The target is immunity protein Imm1 from Micromonosporaceae, possibly a single domain of it: MMFSAEAYFRHGHGPSPVVVHTAGDIDTLIDELLAEPRSNSLADLYIRERPLNSAGFPDHELGVGVDAARGVGGLSHLGPDGTWYTLGARSDLGEVSYSYMGNDTPFPIDSEIPLDLVRRAAKEFLTSGGRRPTCVRWQPYTPPTSTPPESYPPM

The starting binder is a helical minibinder of 69 residues: SLRNFSKEDLERVVIRELFVELVVNGEEYEEVAELFKELKNADDDDEKEDEIIDEIIEIYDEVKKRRKQ

Backbone model:
């Protein structure tokens, strides 16, 4: 089966996302993302052919983070077994964060992979219909301890 | 500011940020999903839309505070 995806990474994409159909479209999409300002350095991809869940939302997601200046990126994948991040190199900057429409999105410090792998993994996500790509290594997201609200920092 | 986003852009930002936390708790996921349904149904009532958007943003801010712990 051939799949297509919707991609969201810039103001206005909510009502009018970028639609991708081919591996070449993935390369074009990532080239566009790399050319964006730092505030638009994370794209979310959803497979159009997959039905929405009972709440009306997708049941899968590939997050594609890029850092054009350093030639690296990172991925997040949401699927039936939770959220996973790429497992790669430790950042020289001491943190990894991408910006989704101006909203900071932290990734694990050791999630960086070369852009060639970002492209390959995004293509595999598309052709598989949204499965977690097998061409990169992954680590599970471990949520913070569910501490009561009294542990929140004051505003 | 999220207040400056279109409803559709807001939905994308909020869902991405909240899915990880809401999957863990389950029931809060349904609350956010219902708020977005209400937002779509309030399309011709600006005051109602503003109230719903404020509630969504409050949930988003609360989740972001938790993630910083």
């Amino acid at each position: 089966m051939m799949f297509s995806a919707e991609a969201y990474f810039r103001h206005g994409h909510g009502p009018s996302p970028v639609v991708v159909h081919t591996a070449g479209d993935i390369d074009t999409l990532i080239d566009e993302l790399l050319a964006e300002p730092r505030s638009n350095s994370l794209a979310d991809l959803y497979i159009r052919e997959r039905p929405l869940n009972s709440a009306g939302f997708p049941d899968h997601e590939l997050g594609v983070g890029v850092d054009a200046a350093r030639g690296v990126g990172g991925l997040s994948h949401l699927g039936p077994d939770g959220t996973w991040y790429t497992l790669g190199a430790r950042s020289d900057l001491g943190e990894v964060s991408y910006s989704y429409m101006g909203n900071d999105t932290p990734f694990p410090i050791d999630s960086e992979i070369p852009l060639d792998l970002v492209r390959r993994a995004a293509k595999e996500f598309l052709t598989s219909g949204g499965r977690r790509p097998t061409c990169v290594r992954w680590q599970p997201y471990t949520p913070p301890t569910s501490t009561p609200p009294e542990s929140y920092p004051p505003m | 500011s999220l207040r400056n986003f279109s409803k559709e852009d807001l939905e994308r930002v909020v869902i991405r940020e909240l899915f990880v936390e809401l999957v863990v708790n389950g029931e809060e996921y349904e609350e956010v999903a219902e708020l977005f349904k209400e937002l779509k149904n309030a399309d011709d009532d600006d005051e109602k839309e503003d109230e719903i958007i404020d509630e969504i943003i409050e949930i988003y801010d609360e989740v972001k505070k938790r993630r910083k712990q």

The site combines a strand surface, including the target's Tyr8, Leu42, Asp44, Glu61, Leu78, Tyr100 and Thr105, with loops carrying Arg10 to Pro15, Phe57 and Met101. The binder's first helix supplies most of the contacts, while its second reaches the target's Phe57. All structures here are computed, and each effect on binding is a prediction drawn from the modelled interface, with nothing measured. Each design is compared with the baseline, the best sequence up to that point.

We begin with Asp9→Ser in the binder's first helix. Asp9 rests against the target's His11 and Met101 and hydrogen-bonds to the backbone of Gly12 and Gly14. The mutation is predicted to loosen the grip, and it is dropped. Serine bonds to the backbone of the target's His11 but keeps none of the original interactions. A carboxylate can accept hydrogen bonds from several backbone amides at once, which a short hydroxyl probably cannot match.

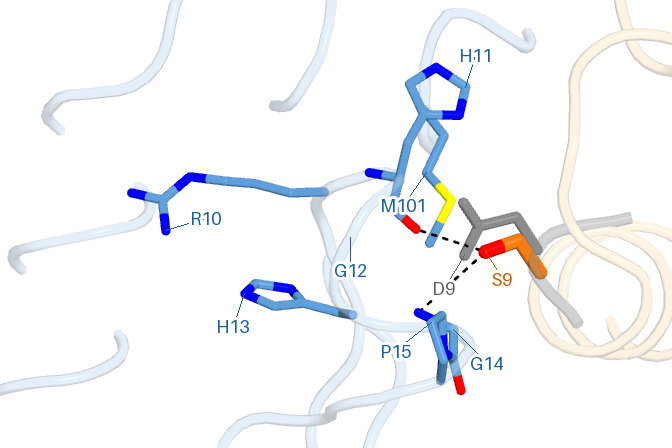
Asp9→Ser beside the target's Arg10 to Pro15 loop and Met101, with the old side chain gray, the new one orange and target residues blue. In every panel, a dashed line is a polar contact in that particular model; only those that persist from model to model count as bonds in the text.

Tyr29→Leu changes the binder's second helix, where tyrosine hydrogen-bonds to the target's Asn53 and lies against Ala55 and Phe57. Predicted binding is on par with the baseline, which stays. Leucine keeps only the Phe57 contact, suggesting that the ring and its hydrogen bond add little.

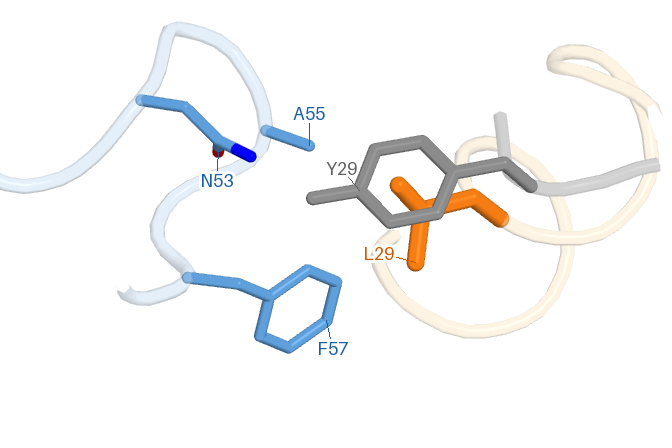
Tyr29→Leu with the target's Asn53, Ala55 and Phe57.

Glu8→Asp shortens a first-helix side chain that leans on the target's Gly14 and Pro15. This variant's modelled grip is no tighter or looser than before, so Glu8 remains. Aspartate touches the same residues, and the binder's Val23 picks up the target's Gly82. The extra length of glutamate seems unnecessary.

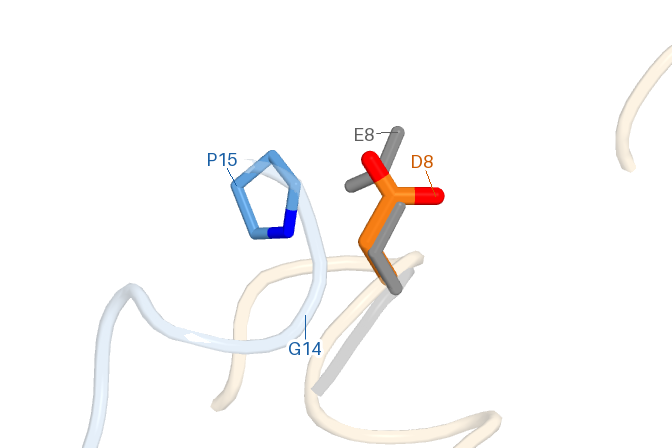
Glu8→Asp with the target's Gly14 and Pro15.

Glu8→Met removes the charge from that same contact with the target's Gly14 and Pro15. The predicted grip is kept as it was, and so is the baseline. Methionine covers the same spot, while a few contacts elsewhere come and go. Taken with aspartate, this suggests a simple surface contact that tolerates different lengths and charges.

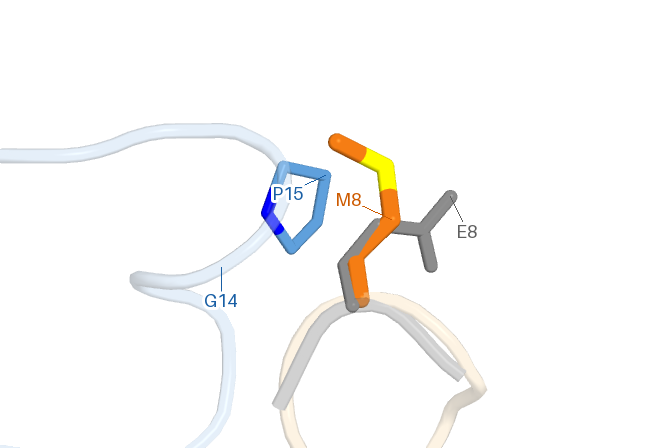
Glu8→Met with the target's Gly14 and Pro15.

Gln69→Thr alters the binder's C-terminal residue, which has no lasting contact with the target. The design is expected to bind about as well as the baseline and is not kept. Threonine finds no stable partner either, as one might expect of a chain end outside the interface.

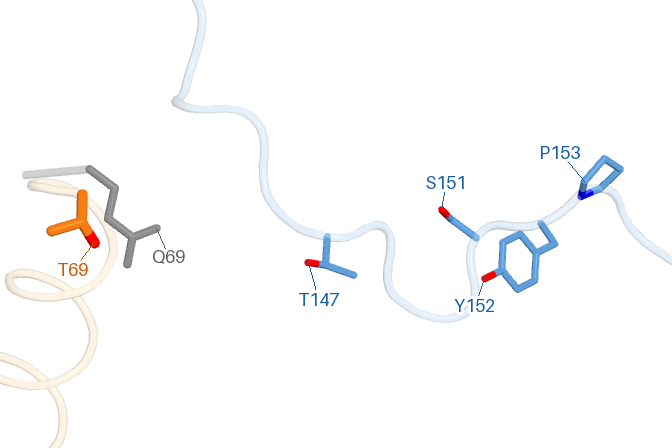
Gln69→Thr with the target's Thr147, Ser151, Tyr152 and Pro153.

Arg16→His sits in the middle of the binder's first helix. Arginine lies against the target's Leu42, Asp44 and Tyr100, forms salt bridges with Asp44 and Glu61, and hydrogen-bonds to Ser76. The variant's predicted grip is tighter than before, and it becomes the baseline. Histidine retains the packing, extends it to the target's Thr105, and hydrogen-bonds to Asp44 and Thr105. The binder's Phe19 also gains the target's Asp59 and His60, although contacts with Met101 and Tyr141 are lost elsewhere. A compact ring that can both donate and accept hydrogen bonds apparently fits well enough to outweigh the lost salt bridges.

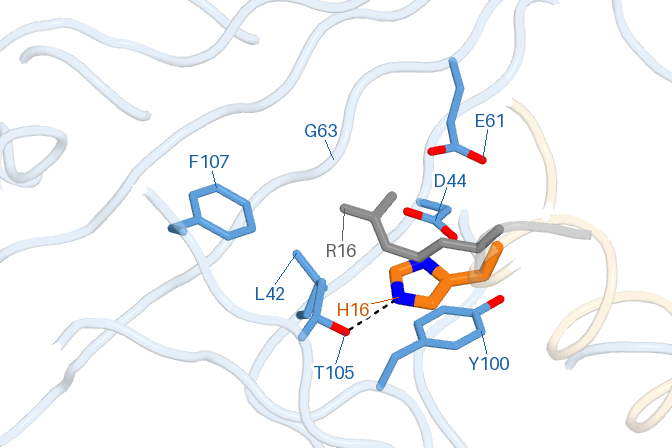
Arg16→His with the target's Leu42, Asp44, Glu61, Tyr100 and Thr105.

Next door, Glu17→Lys reverses the charge of a binder residue that only grazes the target's Asn103, Asp104 and Thr105. The modelled grip loosens greatly, so Glu17 stays. Lysine has no persistent contact, and the binder's Ile15 and Phe19 lose the target's Pro58 and His60, respectively. These changes do not readily explain so large a drop, especially since a nearby aspartate might have welcomed a positive charge.

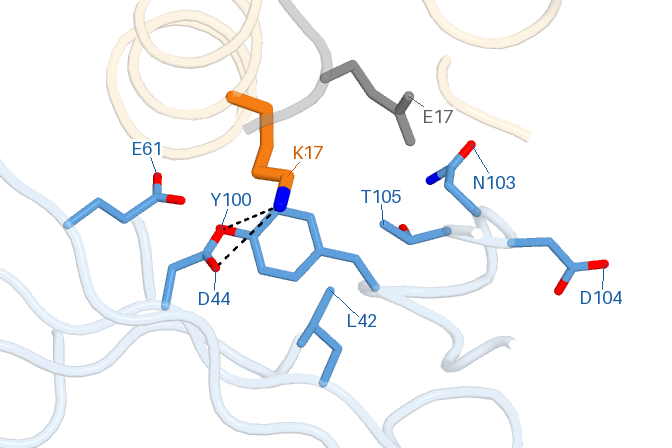
Glu17→Lys with the target's Asn103, Asp104, Thr105 and neighbouring residues.

His16→Trp enlarges the binder ring that sits among the target's Leu42, Asp44, Tyr100 and Thr105. The prediction is a far poorer binder than the baseline, and the mutation is discarded. Tryptophan reaches further, to the target's Glu61 and Gly63, and still bonds to Thr105, but the hydrogen bond to Asp44 is gone. The binder's Phe19 also leaves the target's Asp59 and His60. The bulk probably disturbs the seating of the helix, and wider contact does not make up for the missing polar partner.

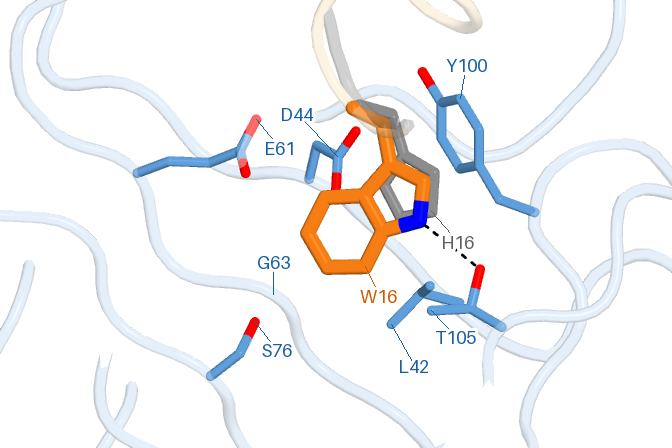
His16→Trp with the target's Leu42, Asp44, Glu61, Gly63, Tyr100 and Thr105.

Asp9→Gln returns to the binder residue that touches the target's His11 and bonds to the backbone of Gly12 and Gly14. This variant's grip is predicted to be much looser than before, and Asp9 is retained. The complex can no longer be modelled with confidence, so no new contacts can be described. With both a shorter and a longer neutral residue faring worse, the loop seems to need aspartate's particular reach and charge.

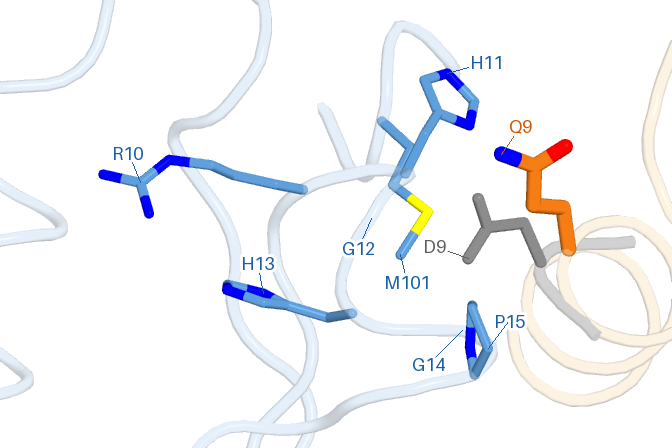
Asp9→Gln with the target's Arg10 to Pro15 loop and Met101.

His16→Val puts a small nonpolar side chain where the binder's histidine bonds to the target's Asp44 and Thr105. The computed grip weakens sharply, and histidine stays. Valine touches only the target's Asp44 and Tyr100, and its side chain cannot hydrogen-bond. The binder's Glu17 forms a bond to the target's Thr105, evidently without compensating. Valine and tryptophan both lack the polar link to Asp44 that arginine and histidine make, which suggests that this link matters.

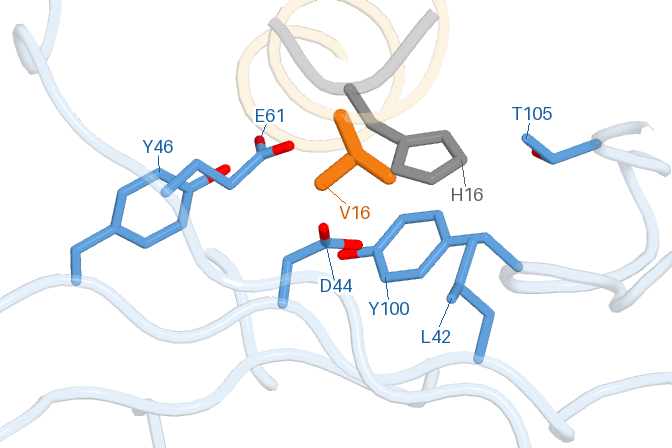
His16→Val with the target's Leu42, Asp44, Tyr100 and Thr105.

Val20→Gln lies a turn further along the binder's helix, where valine just brushes the target's Thr83. Binding is predicted to be level with the baseline, so Val20 remains. Glutamine hydrogen-bonds to the target's Thr83 and rests against Tyr141. Such a bond may do little more than replace bonds to water while restraining a flexible side chain.

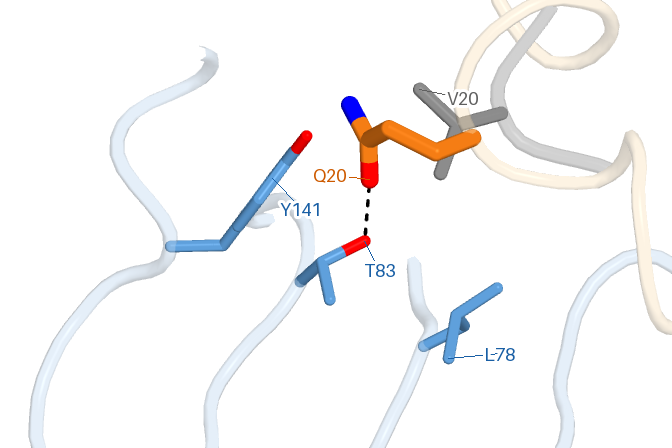
Val20→Gln with the target's Leu78, Thr83 and Tyr141.

Ile15→Asp places a charge where the binder's isoleucine meets the target's Phe57 and Pro58. The variant's expected grip is looser than before, and it is set aside. Aspartate still touches Phe57, but loses Pro58 and sits close to the target's Glu61. Repulsion between the carboxylates, along with poorer hydrophobic packing, is the likely cost.

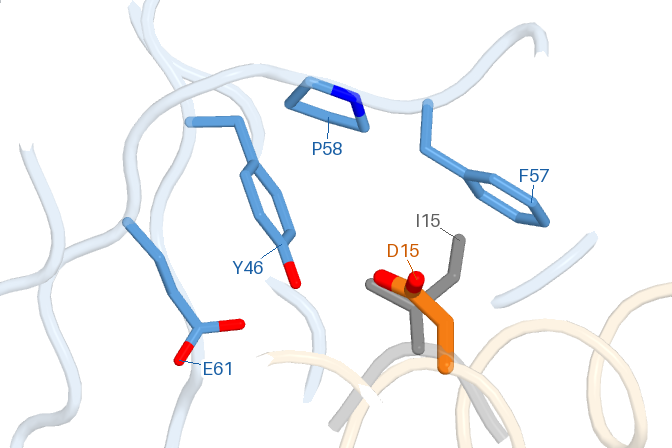
Ile15→Asp with the target's Tyr46, Phe57, Pro58 and Glu61.

Arg12→Pro replaces a residue in the binder's first helix that lies against the target's Tyr8. The predicted grip is greatly loosened, so Arg12 stays. Proline still touches Tyr8, but the binder's Glu8, Val13 and Ile15 lose the target's Gly14, Met101 and Pro58, respectively. Proline lacks the amide hydrogen that a helix relies on, and losses on both sides of it suggest a distorted backbone.

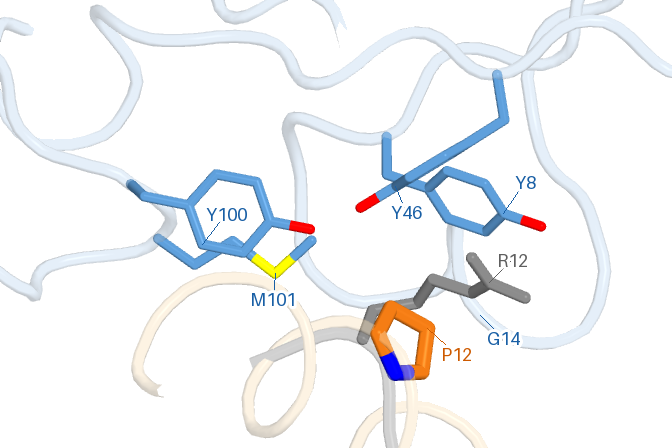
Arg12→Pro with the target's Tyr8, Gly14, Tyr46, Tyr100 and Met101.

Phe5→Tyr adds a hydroxyl in the binder's N-terminal loop, where the ring lies against the target's His11 and Met101. This is predicted to be a better binder than the baseline, and it is carried forward together with His16. Tyrosine keeps the His11 contact and, in place of packing against Met101, hydrogen-bonds to that residue's backbone and to the target's Asn103. The ring probably holds its hydroxyl ready for these partners, tying together two target loops at little cost in flexibility.

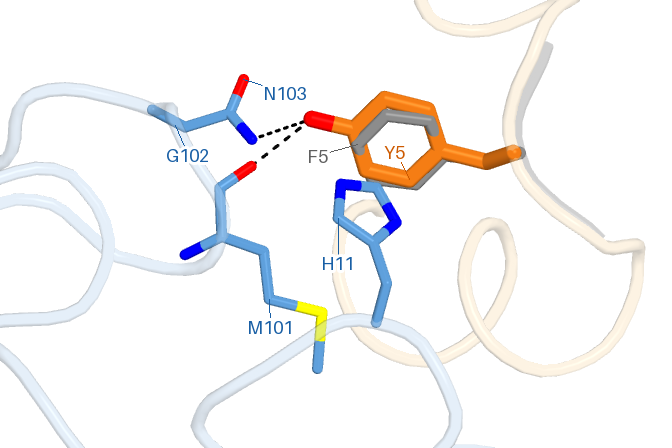
Phe5→Tyr with the target's His11, Met101, Gly102 and Asn103.

Leu2→Tyr lies in the same binder loop, where leucine makes only glancing contact with the target's Asn103. The modelled grip is far looser than before, and Leu2 is kept. Tyrosine settles on no target residue. The contacts leave the size of this loss unexplained.

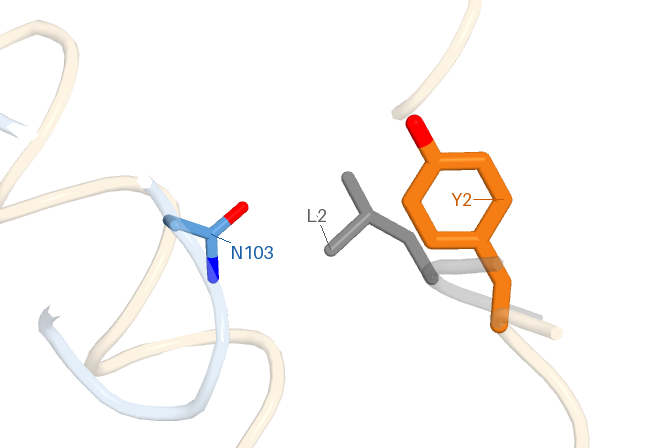
Leu2→Tyr with the target's Asn103.

Leu22→Phe enlarges a first-helix binder residue that rests on the target's Phe57. The mutation is predicted to loosen the grip and is dropped. The new ring makes no sustained target contact. The binder's Ile15 loses the target's Pro58, and Phe19 loses Asp59 and His60, while new contacts form with the target's Tyr141 and Asn53. The binder seems to shift, perhaps because the ring does not fit where leucine did.

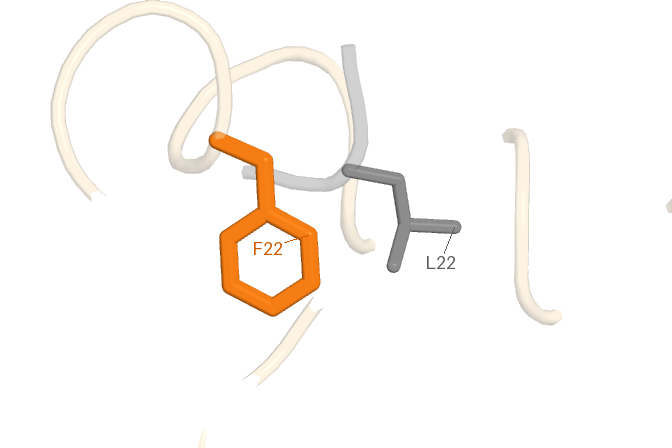
Leu22→Phe with the old binder laid onto the new pose and no target residue close enough to be drawn.

Tyr29→Ser shrinks a second-helix binder residue that, in the current baseline, no longer holds any steady contact with the target. The prediction is a better binder, and it becomes the baseline. Serine touches the target's Phe57, as the binder's Val23 and Val32 now do, although contacts with the target's Tyr100 and Asp59 are lost. A small side chain may let both helices close around Phe57. Leucine, tested on an earlier baseline, may have been too large to allow this.

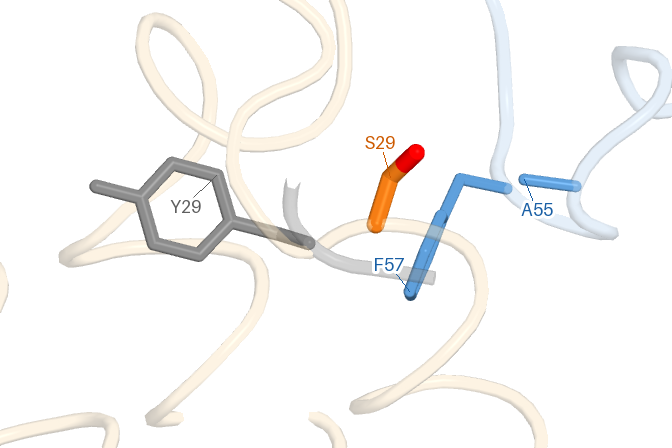
Tyr29→Ser with the target's Ala55 and Phe57.

The best design overall carries Phe5→Tyr/Arg16→His/Tyr29→Ser. It has a confidently modelled interface and is predicted to bind far better than the starting binder.

Its sequence is: SLRNYSKEDLERVVIHELFVELVVNGEESEEVAELFKELKNADDDDEKEDEIIDEIIEIYDEVKKRRKQ

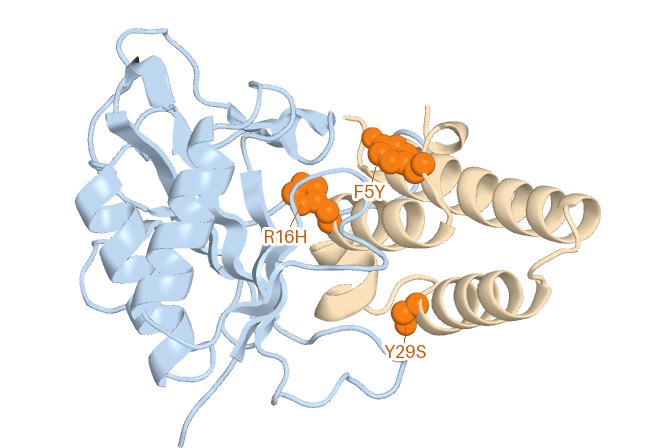
The final complex, with the target pale blue, the binder pale orange and the side chains that differ from the start as orange spheres.

The predictions favor a binder with well-fitted polar anchors: Tyr5 bonding to the target's Asn103 and Met101 backbone, Asp9 holding the backbone of the target's Gly12 and Gly14, and His16 bridging the target's Asp44 and Thr105. They also favor enclosing the target's Phe57 with aliphatic binder residues, namely Ile15, Leu22, Val23, Val32 and Ala33, with a small serine at position 29 and Phe19 nearby against the target's His60, Glu61 and Leu78. Binder positions 8, 20 and 69 tolerate the substitutions tried.

The predictions argue against serine or glutamine at binder position 9, a bulky or nonpolar replacement for His16, a negative charge at 15, proline at 12 and phenylalanine at 22. They also favor keeping the binder's Leu2 and Glu17, however light their contacts look.